Interviewer: What surface does the binder cover?

Designer: A mostly helical face of a TetR-type transcriptional regulator, where charged side chains lie among hydrophobic patches. All structures and binding effects here are computed, not measured.

Interviewer: The target sequence is: MSESLNDESLNAFNQRLFSLAQTLKIDAWVPENQVMDRVALSFRKLLNFLAQHPSETQQTLLVFPAVHKTRDELVAIVQGIFAEAQQNGVFREDISVALLAQFFTAMLLQMVQIPADPAGRHQQSLAAARLFCKGAWLGEDFASPED

The starting minibinder, 65 residues long, is: NFLEEVREEVKKMSRDELKEAIEIVEDLLEEIFREYPYDDPEGIPIIIRLDKILQMLDSALIDMQ

In silico complex, binder last:
Amino acid sequence: MSESLNDESLNAFNQRLFSLAQTLKIDAWVPENQVMDRVALSFRKLLNFLAQHPSETQQTLLVFPAVHKTRDELVAIVQGIFAEAQQNGVFREDISVALLAQFFTAMLLQMVQIPADPAGRHQQSLAAARLFCKGAWLGEDFASPED
Amino acid sequence: NFLEEVREEVKKMSRDELKEAIEIVEDLLEEIFREYPYDDPEGIPIIIRLDKILQMLDSALIDMQ
């Protein structure tokens, strides 16, 4: 049997996580290629933080009895940021901001469960940002040149 | 060592200096992402160092509030 961290330690961890999530920036006037870079940075900041606190991450975000409250609070912060981005024309309008925030958070929490060193987390964050921003389907125009 | 020197300098920084430094490091990371695409082994050590610096800066700013 493993020992649980106490409520005071988990609350402190959650407050630091939420404060870090508030620092994520997606601005309306950013060139298209910089939007994906900022999403990648956003994934990476959170992923690195969570990876450095594995016990707290496990207990507040991944273990069933506590998961919904902390996860819902994180989603709400991300949703507020994404709502501003959508209002400013950065994000597409045919997917709701609530779903975008759920997708971002789901990808983050799944990635934190994959064992990775710092180089692996860099590659994970770039891949997640590419999938989130561009999707997986190459489409009929898959041969379009990239400049 | 270099990271310890950075840690000591971060402790001396004001809130405004921390915000400015964070923006600079974030801009550098963004530039490095474009110059060294994922899977480029030359970019990875640079990115890891910038990540550590950014983590120190973010942590210091959060601790002020």

What happens with L29Q+E30V+D39Q+D63Y?

Designer: Predicted binding is about the same, so the starting design stays. V30 touches target Q34 and R38 as well as D37, and Q39 rests on target Q123. Y63 trades a salt bridge with target R16 for a hydrogen bond and packing, while Q29 remains peripheral. Gains and losses may cancel.

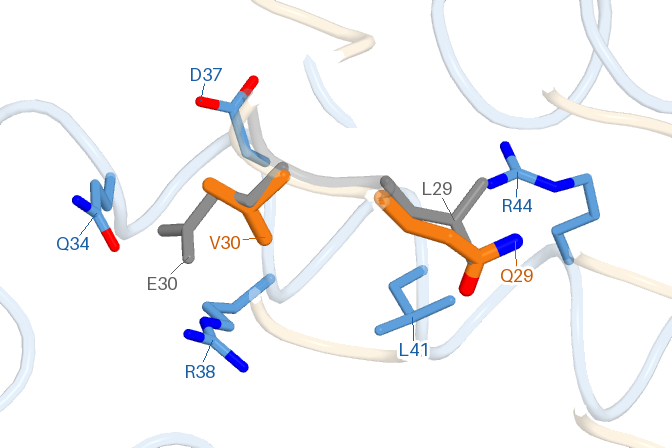
E30V and L29Q near target Q34, D37, R38, L41 and R44, with old side chains gray, new ones orange and target residues blue. In every panel, a dashed line is a polar contact in that particular model; the discussion ignores those that don't recur across predictions.

Interviewer: And D51N, in the binder's third helix?

Designer: It is a poorer predicted binder and is dropped. D51 forms a salt bridge with target R44 and a hydrogen bond to N48. Asparagine is similar in size but neutral, and the variant has no reliable placement, suggesting that the charge anchors the binder.

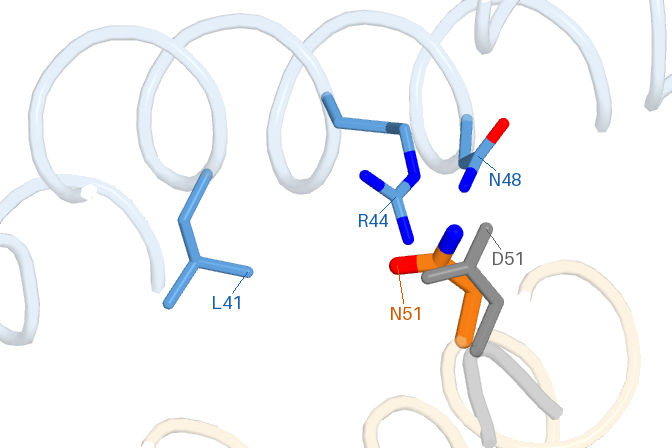
D51N laid onto the earlier design's pose, beside target L41, R44 and N48.

Interviewer: What about F33H, in the second helix?

Designer: Predicted affinity rises, making this the best design so far. Phenylalanine lies against target R44 and H122; histidine contacts D37 and hydrogen-bonds to R44. A polar ring probably suits these charged neighbors better.

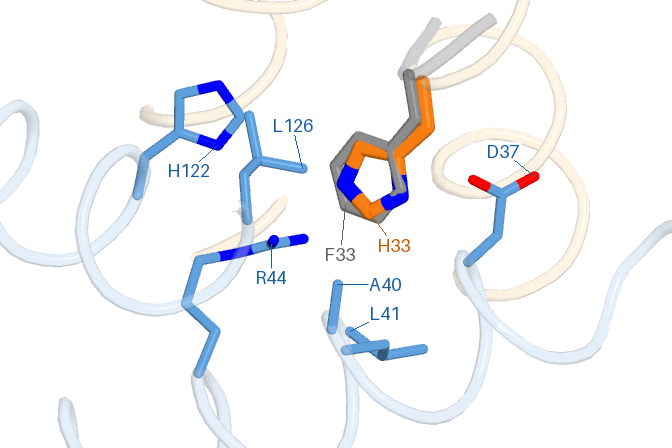
F33H among target D37, L41, R44 and H122.

Interviewer: How does S59M fare?

Designer: It is a predicted gain and is carried forward. Serine's hydrogen bond to target R16 gives way to methionine packing against L20 and F49. Covering that hydrophobic patch seems worth more than the polar contact.

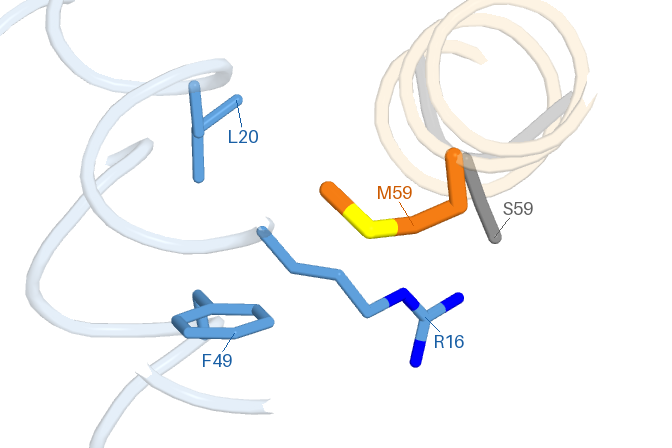
S59M with target R16, L20 and F49.

Interviewer: And Y38D, in the binder's loop?

Designer: Predicted affinity hardly moves, so Y38 stays. Tyrosine only grazes target L126 and R130, whereas aspartate contacts the first and forms a salt bridge with the second. That pairing may only repay the cost of shedding water.

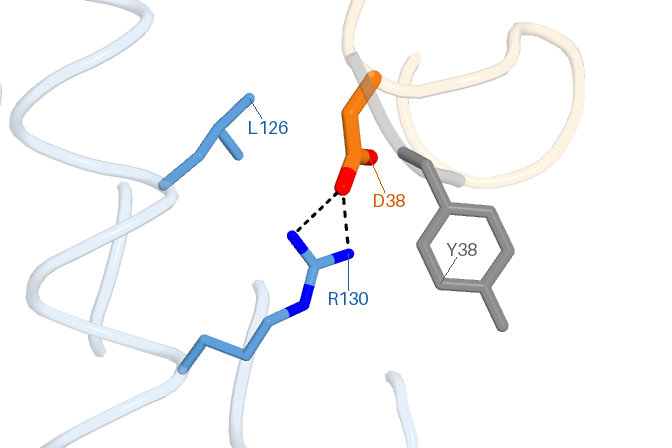
Y38D beside target L126 and R130.

Interviewer: What does D58H do?

Designer: Predicted binding is weaker, and it is set aside. Histidine keeps the contact with target L20 and adds T23, but the salt bridge to K45 becomes a hydrogen bond. The extra packing apparently cannot replace the charge pair here.

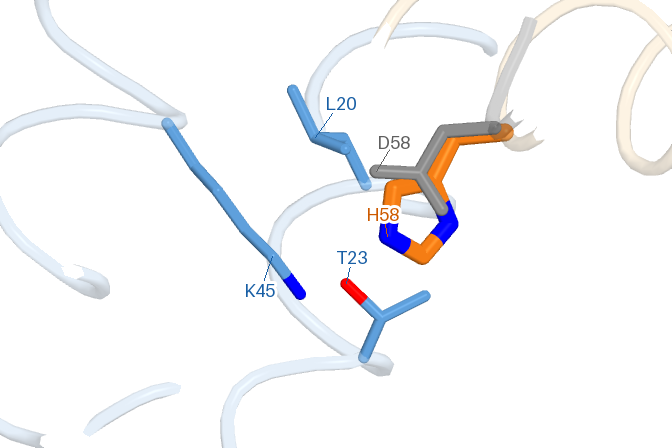
D58H with target L20, T23 and K45.

Interviewer: And I48V?

Designer: The prediction is essentially level, so I48 remains. Isoleucine touches target P118 and A119, while the shorter valine reaches only P118. The A119 contact looks dispensable.

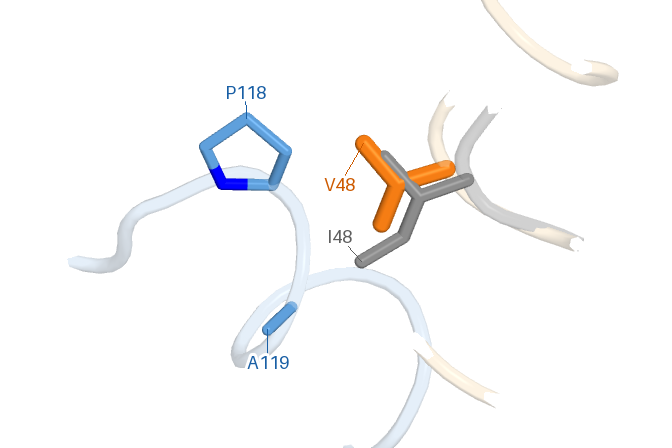
I48V beside target P118 and A119.

Interviewer: What about E30F+I44V+Q55L+D58H?

Designer: This variant is more likely to bind, by the model, and becomes the best design so far. F30 gives up a salt bridge with target R38 to lie across D37, R38 and L41. L55 replaces a hydrogen bond to target Q52 with packing on N48, F49 and Q52. V44 holds target H122 but loses A119, and H58 makes the same contacts as before. Since D58H alone is a predicted loss, the added hydrophobic packing may outweigh it, though no single substitution can be credited.

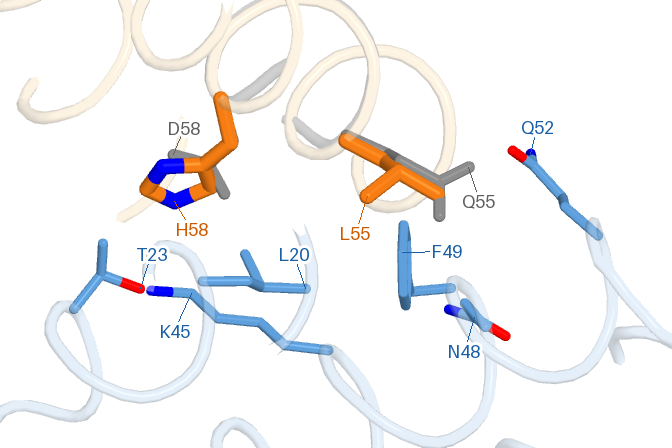
D58H and Q55L along target L20, T23, K45, N48, F49 and Q52.

Interviewer: How about R34Y+L55F+M59Y+I62M?

Designer: Predicted affinity falls sharply, and none is kept. F55 adds target K45, Y59 loses L20 while hydrogen-bonding to H53, and M62 loses S19. Position 34 stays marginal. Two larger rings may crowd the surface around target F49, but the contacts do not identify a culprit.

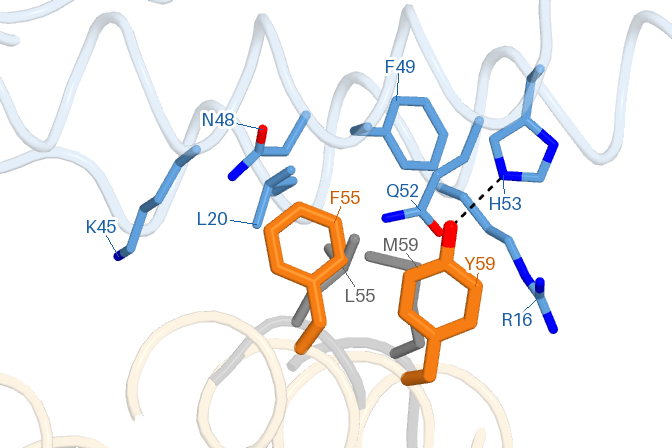
L55F and M59Y around target L20, K45, F49 and H53.

Interviewer: And E26N?

Designer: There is no clear change in predicted binding, so E26 stays. Its salt bridge to target K45 disappears and its contact with L41 fades, while binder L29 picks up L41. This charge pair seems optional.

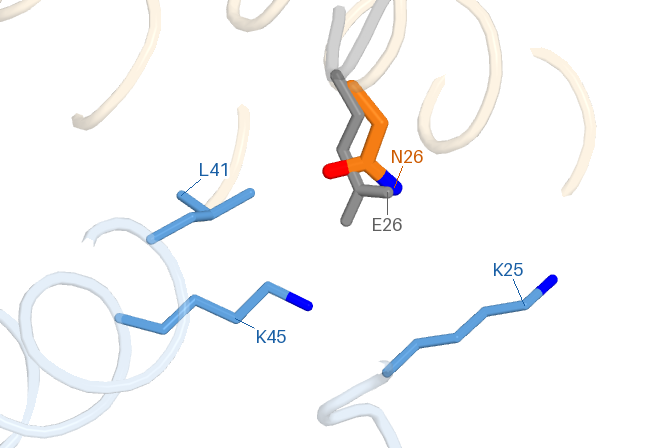
E26N near target K25, L41 and K45.

Interviewer: What comes of I24E+I48V+L57Q?

Designer: It is a better predicted binder, and all three are carried forward. V48 again keeps target P118 and loses A119, while positions 24 and 57 make no lasting target contact before or after. The contacts do not explain the result. The two polar replacements might act through the binder's own fold or surface.

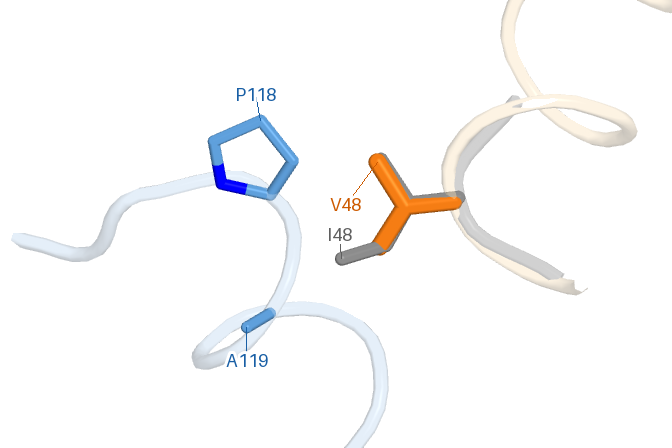
I48V next to target P118 and A119.

Interviewer: And M59I?

Designer: Predicted binding holds steady, and methionine is retained. Isoleucine keeps target F49 but touches R16 instead of L20. Either aliphatic side chain seems able to serve this patch.

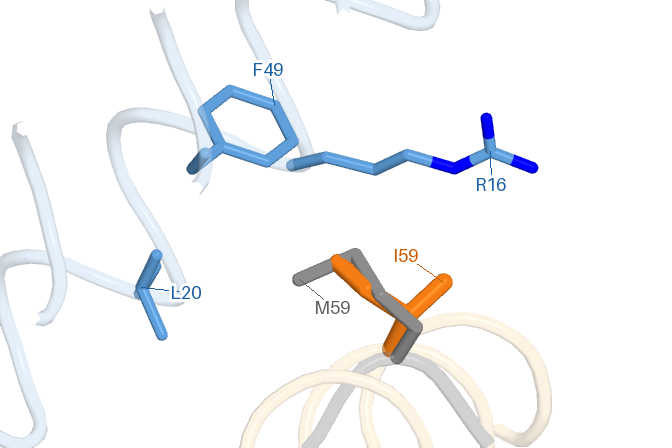
M59I with target R16, L20 and F49.

Interviewer: What about F30W+R34F+V44I+I62R?

Designer: That is a large predicted loss, and it is discarded. In the best design so far, F30 covers target D37, R38 and L41, R34 touches Q34, V44 meets A119 and H122, and I62 sits against R16, S19 and L20. The variant cannot be placed reliably, so its contacts are unknown. Binder R62 could repel target R16, or the new rings could fit badly.

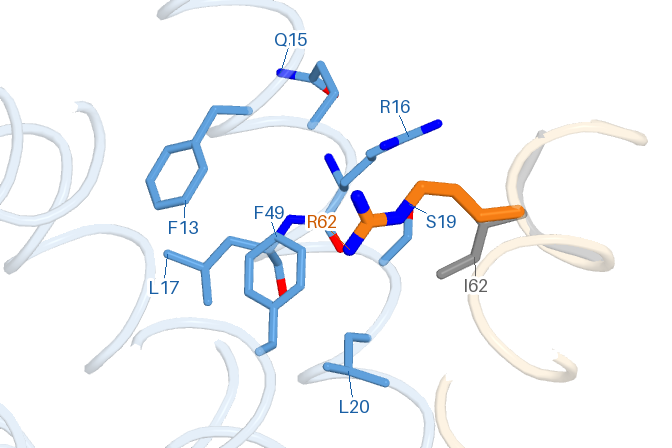
I62R laid onto the earlier design's pose, near target R16, S19 and L20.

Interviewer: And F2Y+K19R+A21G?

Designer: The model finds it about as likely to bind, so nothing is adopted. These positions in the first two helices stay clear of the target with either set of side chains, which fits the unchanged prediction.

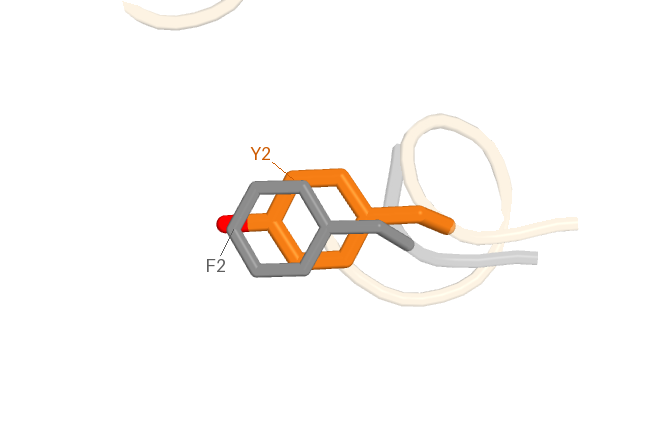
F2Y, with no target residue close enough to be drawn.

Interviewer: How does I47V compare?

Designer: Predicted affinity is similar, and I47 stays. Both side chains rest against target H122, so isoleucine's extra carbon appears to add little.

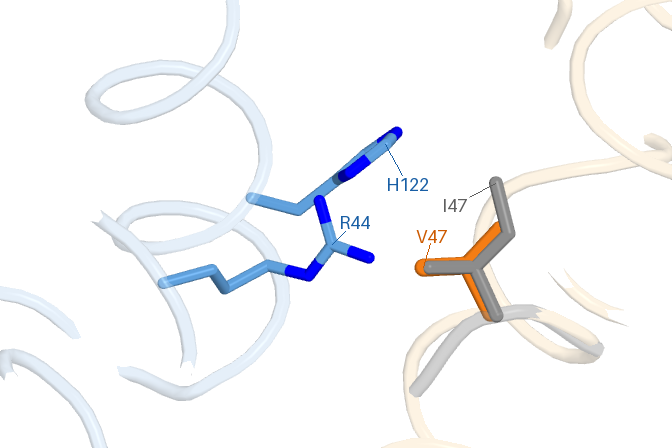
I47V near target R44 and H122.

Interviewer: And V48A?

Designer: Predicted binding is weaker, so valine stays. It sits against target P118, which alanine scarcely reaches. With isoleucine and valine performing alike, the position seems to need enough bulk to cover that proline.

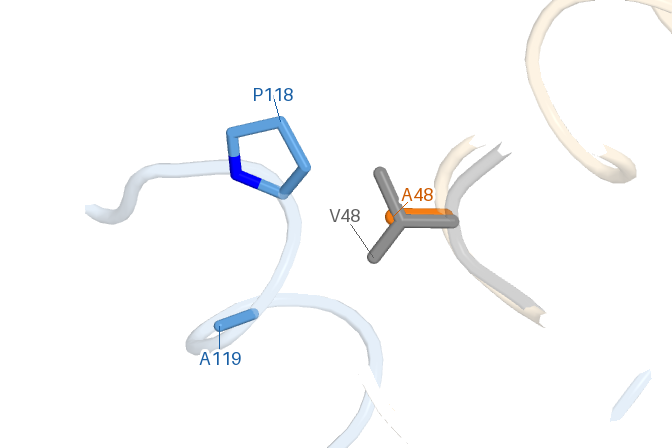
V48A beside target P118 and A119.

Interviewer: Which design is best overall?

Designer: The one carrying I24E+E30F+F33H+I44V+I48V+Q55L+L57Q+D58H+S59M. It is a far better predicted binder than the start, with a confidently modelled interface.

Its sequence is: NFLEEVREEVKKMSRDELKEAIEEVEDLLFEIHREYPYDDPEGVPIIVRLDKILLMQHMALIDMQ

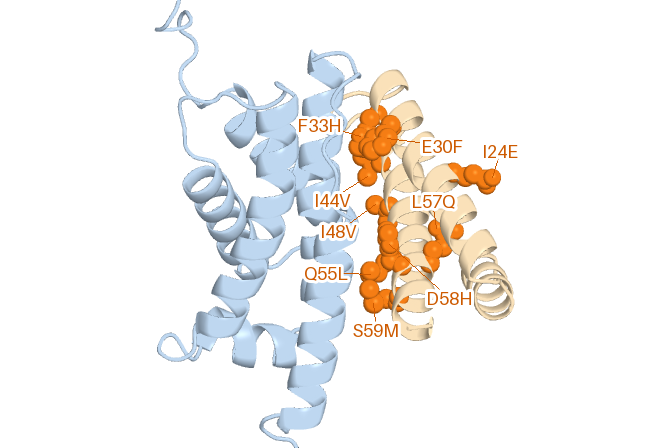
The final complex, target pale blue and binder pale orange, with side chains that differ from the start as orange spheres.

Interviewer: What does this target want from a binder?

Designer: The predictions favor a negative charge at binder position 51 facing target R44, histidine at 33 near target D37, and methionine or isoleucine at 59 against target F49. Valine or isoleucine suits 47 and 48, covering target H122 and P118. Binder F30, V44, L55 and H58 are supported only as a group, and I62 helps cover target L20.

The predictions argue against neutralizing D51, shrinking 48 to alanine, or giving up the D58 salt bridge without other changes. The combinations that put larger rings at 55 and 59, or new rings at 30 and 34 with arginine at 62, are also best avoided. Salt bridges from binder positions 26 and 38 make little predicted difference.